Designing a nanobody against a quinoa DUF4283 protein

The target is a DUF4283 domain-containing protein from Chenopodium quinoa, and the sequence used may be a single domain of it.

Target sequence: MVFKQTPMWVRLLDVPLKKRSLEVMYDVGEFLGGFIEADESDPLGWRDSLRIKILVDINKPLRRGLFLAMGKNQSRWVDINYERLADF

Starting nanobody: QVQLVESGGGLVQAGGSLRLSCAASGSTISNYVMGWYRQAPGKQRDFLAVISSSGVIQYADSVKGRFTISRDNAKNTAYLQMNSLKVEDTAVYYCAAYRSRSGRDEYWGQGTQVTVSS

Computed backbone of the complex, before any changes:
Amino acid sequence: MVFKQTPMWVRLLDVPLKKRSLEVMYDVGEFLGGFIEADESDPLGWRDSLRIKILVDINKPLRRGLFLAMGKNQSRWVDINYERLADF
Amino acid sequence: QVQLVESGGGLVQAGGSLRLSCAASGSTISNYVMGWYRQAPGKQRDFLAVISSSGVIQYADSVKGRFTISRDNAKNTAYLQMNSLKVEDTAVYYCAAYRSRSGRDEYWGQGTQVTVSS
């Protein structure tokens, strides 16, 4: 039996500019299995999306998105795109 | 030290709605992850939803689309809006607060009973 977690880059799609912060990226990463780092080349996703590296448990289903609170009683769905899985 | 008190539970017909509140005292919740869980008799405690201090939210698949977690840091309160309730939602509902993302500073409320009748 092999227990494995693997580092993986993911993109957070359509995060509003006012919510693009290291705190949001860190919290997302921790909810997904463990935050490793944000992409230093575009740290606040100025081009189109936030990119973070996380630790993924390959034995569990991948979470396809999370909600982000935008204010009282409002939230927005944020899609999570996983870049290519490393061979296991 | 944080004390949590849930309210808003009760008896409701299937298809109905309830709003649970989790009032905190002893410290502000502004730096805590707030969560909702439930436990039916003879079953393990089930995760329902969490909201981080920065507003990142995760739901259990079983309640996504029906339940909405929120927080109001000015009132030191977290909420769970429960819509389209089903008989299988019958349980004791618990609020929790985690100071650290590691979960080491963990506080729980005493629970509030929700009963959904057909």
């Amino acid at each position: 039996m092999v227990f494995k977690q693997t580092p993986m880059w993911v993109r957070l799609l359509d995060v509003p500019l006012k919510k693009r912060s290291l705190e949001v990226m860190y919290d997302v990463g921790e909810f997904l299995g463990g935050f490793i780092e944000a992409d230093e080349s575009d740290p606040l996703g100025w081009r189109d999306s936030l990119r973070i590296k996380i630790l993924v448990d390959i034995n569990k289903p991948l979470r396809r998105g999370l909600f982000l609170a935008m204010g009282k009683n409002q939230s927005r769905w944020v899609d999570i795109n996983y870049e290519r899985l490393a061979d296991f | 030290q944080v004390q949590l008190v849930e309210s808003g539970g009760g008896l409701v017909q299937a298809g109905g709605s309830l709003r649970l509140s989790c009032a905190a005292s002893g410290s502000t919740i502004s730096n805590y992850v707030m969560g909702w869980y439930r436990q039916a008799p003879g079953k393990q405690r089930d995760f329902l939803a969490v909201i981080s201090s920065s507003g990142v939210i995760q739901y259990a698949d079983s309640v996504k689309g029906r339940f909405t977690i929120s927080r109001d840091n000015a009132k030191n309160t977290a909420y769970l809006q429960m819509n389209s309730l089903k008989v299988e939602d019958t349980a004791v509902y618990y609020c929790a607060a985690y100071r650290s993302r590691s979960g080491r500073d963990e506080y729980w409320g005493q629970g509030t009973q929700v009963t959904v009748s057909s």

Residues are numbered sequentially along each chain, not by an antibody numbering scheme. All structures and effects described here come from computational prediction, and none has been measured.

The starting nanobody binds mainly through CDR2, which lies against a helix and a strand of the target. On the helix, the binder's S52 and S54 hydrogen-bond to D27, V50 touches F31, and V56 rests among V24, D27, V28 and F31. Along the strand, the binder's G55 and I57 pair backbone to backbone with A69 and F67, respectively. From CDR3, R101 forms a salt bridge with the target's D27.

1. The first candidate carries S54R. The binder's S54 lies against the target's E23 and V24, hydrogen-bonds to D27 and makes a backbone hydrogen bond with K19. The substitution is predicted to be strongly deleterious, and the starting design is kept. No reliable binding mode emerges. Although nearby acidic residues might seem to invite arginine, it is probably too long for this space.

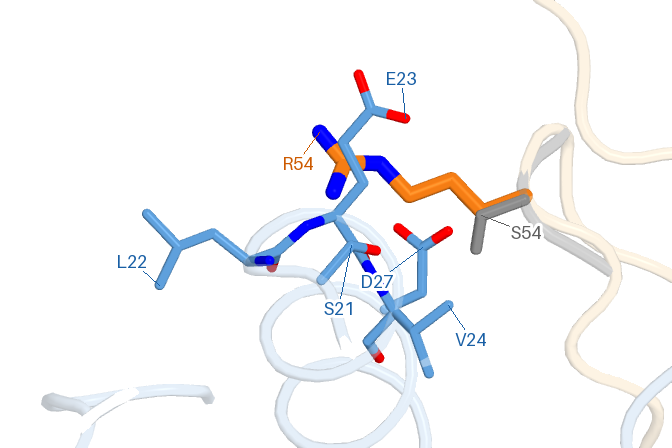
S54R overlaid on the earlier pose near target residues E23, V24 and D27, with the old side chain gray, the new one orange and the target's residues blue. Each close-up shows one of several predicted models, with close polar atoms joined by dashes; some don't hold up in repeat predictions, and the text doesn't count them.

2. V50M changes a binder residue whose only partner is the target's F31. Computed binding goes up, and this becomes the best design so far. Methionine touches the same ring, and its longer, flexible side chain may fit against it more closely.

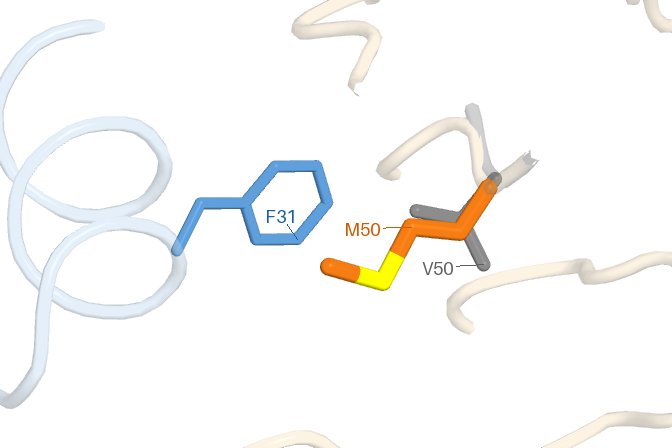
V50M beside the target's F31.

3. Next comes I57Y. The isoleucine pairs with the backbone of the target's F67 and lies against F67 and A69. The modelled interaction gets much weaker, so isoleucine stays. The candidate has no dependable pose, which suggests that the ring is hard to accommodate among its present neighbours.

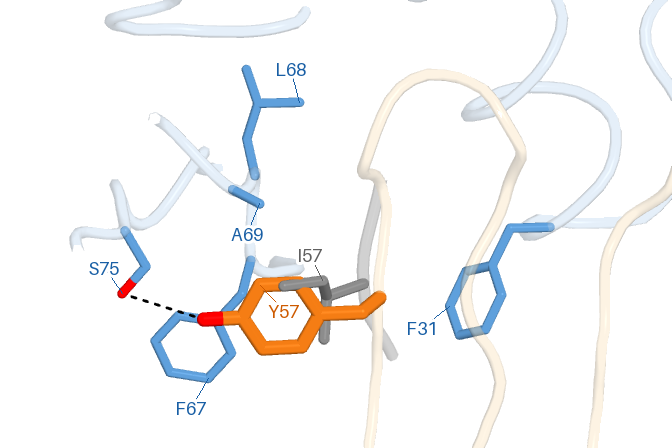
I57Y with target residues F67, L68, A69 and S75.

4. This candidate combines S54Y and R101V. The serine bonds to the target's K19 and D27 and touches E23 and V24, while the arginine now only grazes E30. The pair is predicted to be very harmful and is discarded. The model cannot place the nanobody with confidence. Crowding at position 54 would agree with the S54R result, but the two effects cannot be separated.

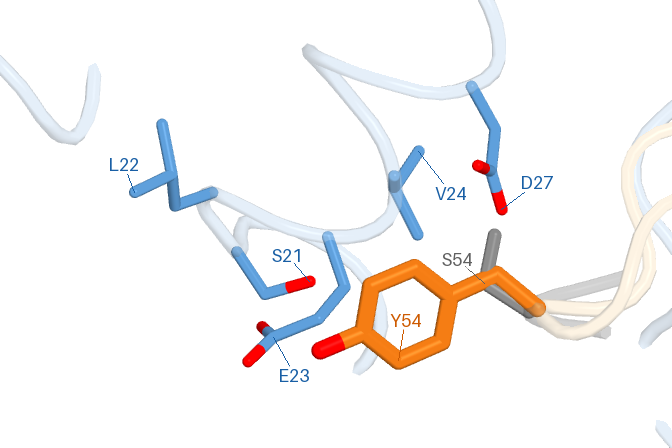
S54Y overlaid on the earlier pose near the target's E23, V24 and D27.

5. R101Y, on its own, replaces the arginine that brushes the target's E30. Computed binding falls sharply, and the best design so far is unchanged. Yet the tyrosine lies along the target's Y26, D27, E30 and F31 and hydrogen-bonds to D27. The binder's S54 loses its backbone bond to D27, so the ring may gain its contacts at the expense of CDR2.

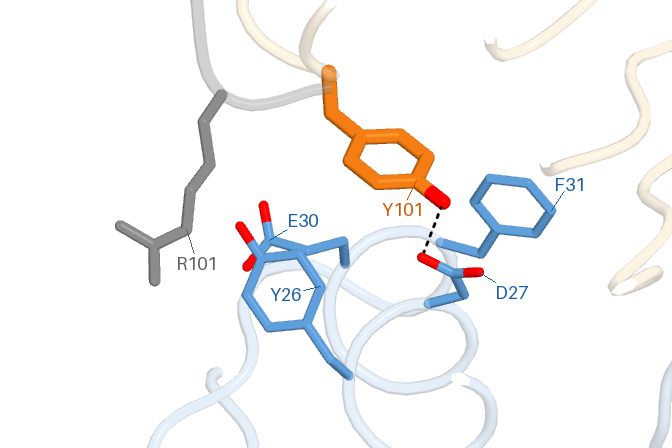
R101Y with target residues Y26, D27, E30 and F31, the earlier binder overlaid on the new pose.

6. Q58I replaces a glutamine that rests against the target's R63 and L66. It is predicted to be beneficial and is carried forward alongside M50. Isoleucine keeps R63 and trades L66 for F31, while the binder's V56 gains contact with L68. A branched, nonpolar side chain probably suits this largely hydrophobic patch better than an amide does.

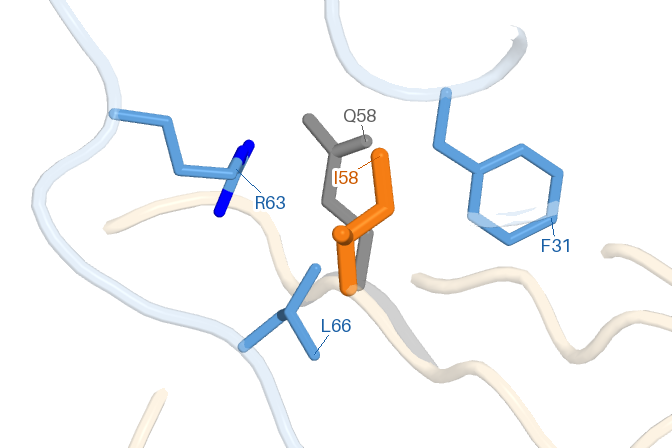
Q58I among the target's F31, R63 and L66.

7. R101Y is tested with I58 present, where the arginine has no consistent partner on the target. The modelled interaction gets weaker, and arginine is retained. Tyrosine touches the target's Y26, D27 and E30 and again hydrogen-bonds to D27. These added contacts do not explain the decline.

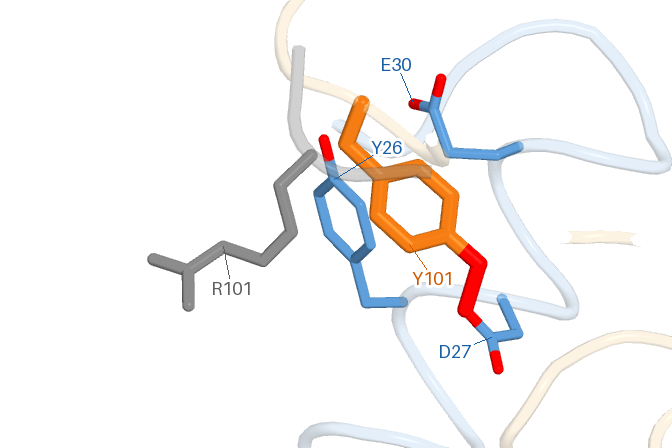
R101Y beside the target's Y26, D27 and E30.

8. I57Y is also tested with I58 present. The isoleucine at 57 still pairs with the target's F67 and touches F67 and A69. The predicted effect is strongly deleterious, and the substitution is dropped. Tyrosine preserves those contacts and adds a hydrogen bond to the target's S75, and the binder's I58 reaches L66. However, S54 loses its bond to K19 and V56 loses contact with V24, so fitting the ring may shift CDR2 on the helix.

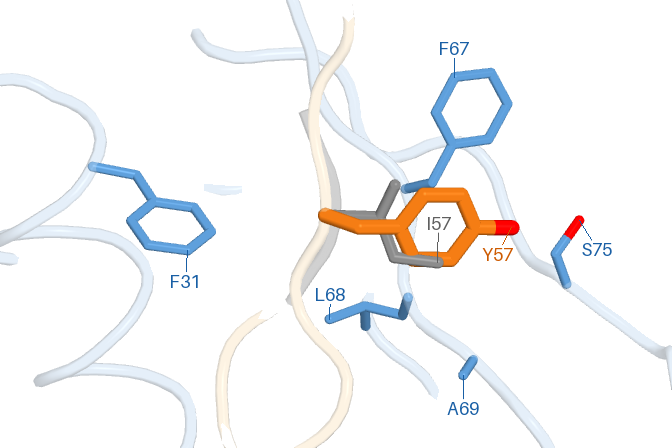
I57Y near the target's F67, A69 and S75.

9. V56Y alters a valine surrounded by the target's V24, D27, V28, F31, L66 and L68. Computed binding goes down steeply, and valine stays. No convincing complex is found. The pocket between helix and strand is probably too small for an aromatic ring.

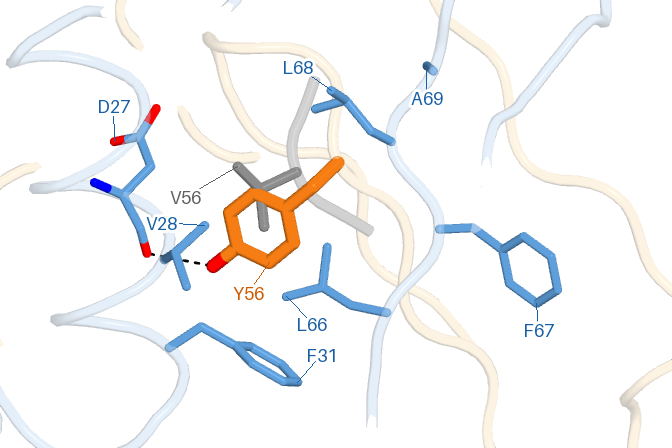
V56Y among target residues D27, V28, F31, L66 and L68.

10. M50D, S54P, V56E and I57L are made together. The original residues contact, respectively, the target's F31, the region around D27, the pocket between helix and strand, and F67 with A69. The set is predicted to be severely harmful and is rejected. The pose becomes uncertain. Placing acids against hydrophobic surfaces near D27 is likely costly, and proline lacks serine's hydrogen-bond donors, but no single substitution can be blamed.

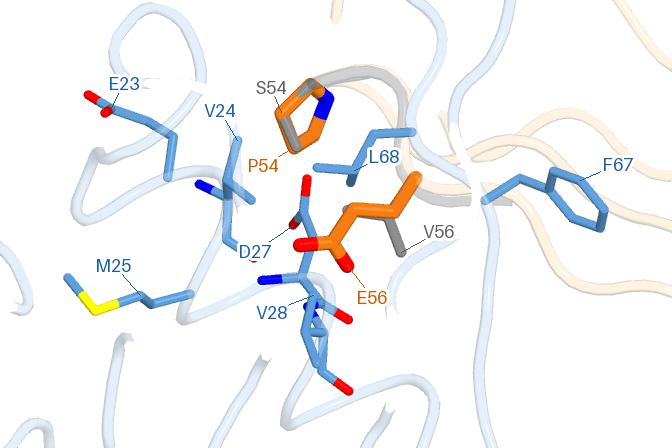
V56E and S54P overlaid on the earlier pose near the target's E23, V24, D27 and V28.

11. V56L changes the valine held by the target's V24, D27, V28, F31, L66 and L68. The modelled interaction becomes far weaker, and the best design so far stands. Again there is no trustworthy pose. Leucine is also hydrophobic and only one carbon larger, so the pocket appears to select for size and shape. Valine's branching near the backbone may also favor the extended conformation needed for strand pairing.

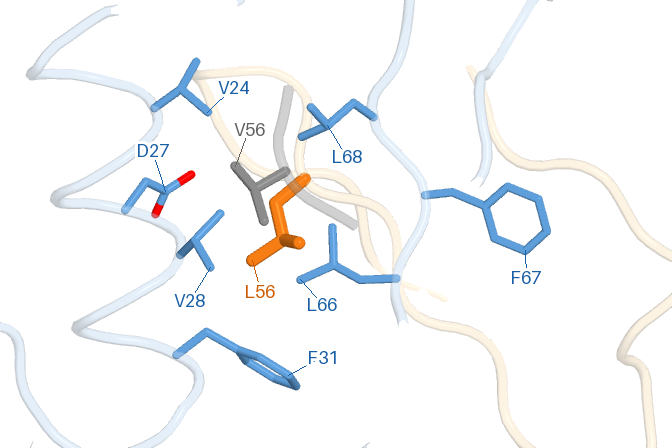
V56L among the target's V24, D27, V28, F31, L66 and L68.

12. I57Y and R101Y are combined. The isoleucine lies along the target's F67 and A69, and the arginine has no stable contact. Computed binding drops greatly, and neither is kept. The nanobody finds no well-defined position, so the two tyrosines evidently do not compensate for each other.

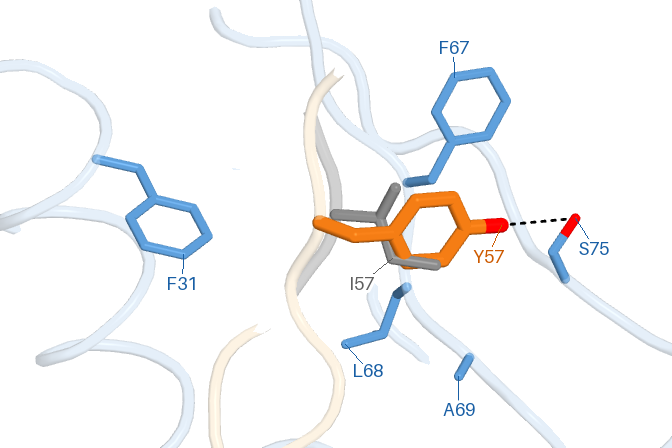
I57Y with the target's F31, F67, A69 and S75.

13. Here I57Y is paired with Y59I. Both original residues touch the target's F67, and I57 also touches A69, while Y59 makes a backbone hydrogen bond with R63. The pair is predicted to be helpful and gives a new best design so far. Y57 keeps the backbone pairing, spreads over the target's F67, L68, A69 and S75, and hydrogen-bonds to S75. I59 keeps F67 but loses the R63 bond. This candidate differs from candidate 8 only by Y59I, so that substitution is what makes Y57 acceptable, perhaps by relieving crowding around F67. The bond from the binder's S54 to K19 is lost in both, and so cannot explain the difference.

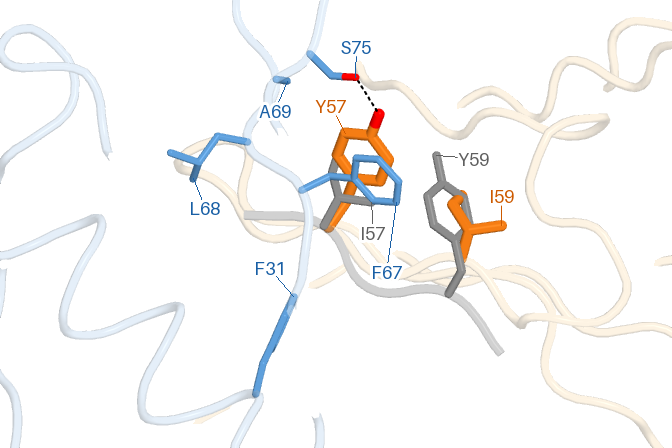
I57Y and Y59I near the target's F67, L68, A69 and S75.

14. The next candidate carries S52D, V56Y, Y57I and I58L. S52 bonds to the target's D27 and touches F31, V56 fills its pocket, Y57 lies along the strand, and I58 touches R63. The combination is predicted to be highly deleterious and is not adopted. Its binding mode is unresolved. V56Y was damaging alone and may be sufficient here, and D52 would probably repel the target's D27.

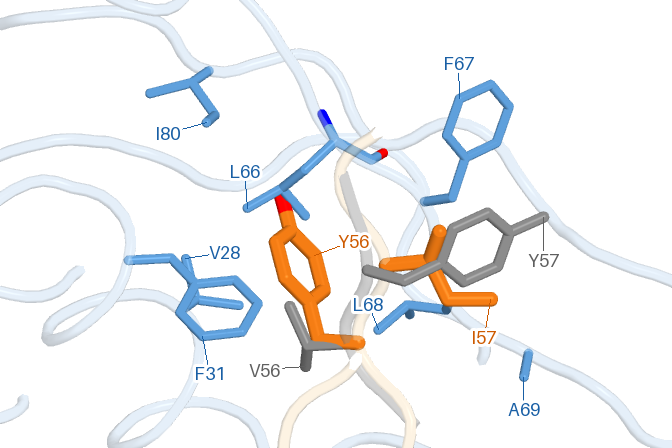
V56Y and Y57I overlaid on the earlier pose near the target's V28, F31, L66, F67 and L68.

15. M50V, G55V, V56W and S100H are introduced together. M50 touches the target's F31, G55 pairs with A69, V56 occupies the pocket, and S100 has no lasting contact. Computed binding is much lower, and all are discarded. The model settles on no clear pose. Tryptophan probably overfills the pocket, and valine may not tolerate the backbone shape of G55, though neither is tested alone.

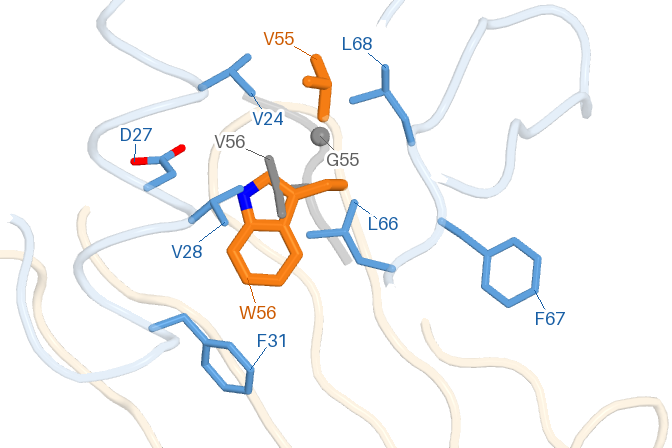
V56W and G55V near the target's V24, V28, F31, L66 and L68.

16. This candidate combines S54N, Y98N, R101Y and D105P. S54 bonds to the target's D27 and touches E23 and V24, and R101 bonds to and rests against Y26. Y98 and D105 make no regular contact. The modelled interaction gets stronger, and the whole set is kept. N54 hydrogen-bonds to the target's D27, as does Y101, which also lies along Y26, E30 and F31. The binder's I58 regains L66. N98 and P105 stay clear of the target but might reshape CDR3 to suit Y101. Because R101Y was unfavorable earlier and nothing is isolated here, the gain belongs to the combination.

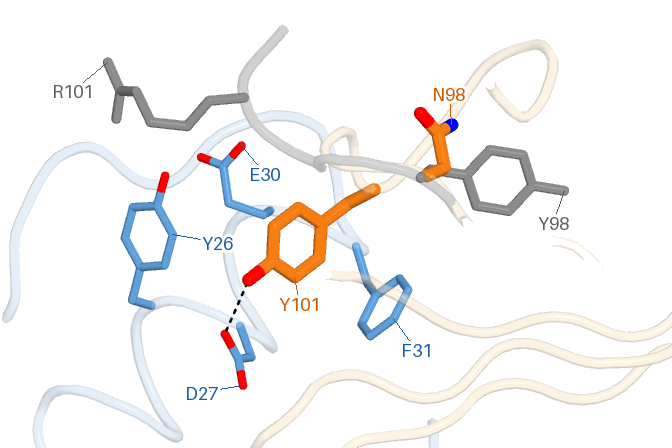
R101Y and Y98N with the target's Y26, D27, E30 and F31, the earlier binder overlaid on the new pose.

Candidate 16 is the best design overall, carrying V50M, S54N, I57Y, Q58I, Y59I, Y98N, R101Y and D105P. Its interface is modelled with confidence, and its predicted binding is far stronger than that of the starting design.

Final nanobody: QVQLVESGGGLVQAGGSLRLSCAASGSTISNYVMGWYRQAPGKQRDFLAMISSNGVYIIADSVKGRFTISRDNAKNTAYLQMNSLKVEDTAVYYCAANRSYSGRPEYWGQGTQVTVSS

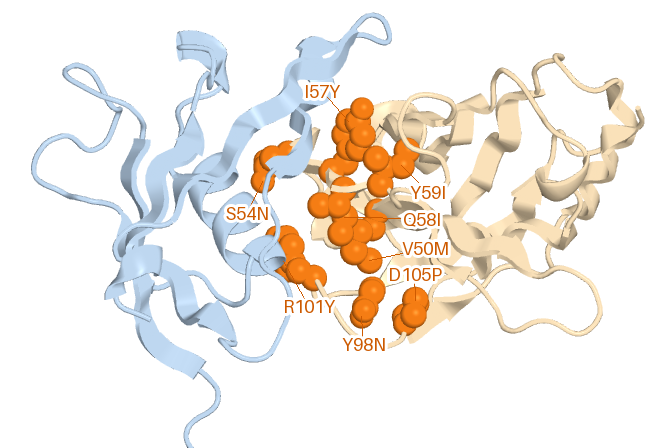
The final complex, with the target pale blue, the binder pale orange and the side chains that differ from the start shown as orange spheres.

For this target, the predictions favor a CDR2 that pairs with the strand through the backbone of binder positions 55 and 57 and sets a valine at 56 between helix and strand. The target's F31 prefers nonpolar neighbours, notably methionine at binder position 50 and isoleucine at 58. The target's D27 is served by compact, neutral hydrogen-bonding residues, with serine at 52 and serine or asparagine at 54. Tyrosine at 57 reaches the target's S75 but is favored only with isoleucine at 59, and tyrosine at 101 is favored only alongside the other substitutions of the final design. The predictions argue against anything larger than valine at 56 and against long or bulky side chains at 54. Less certainly, they also disfavor acidic residues facing D27 or the hydrophobic patch.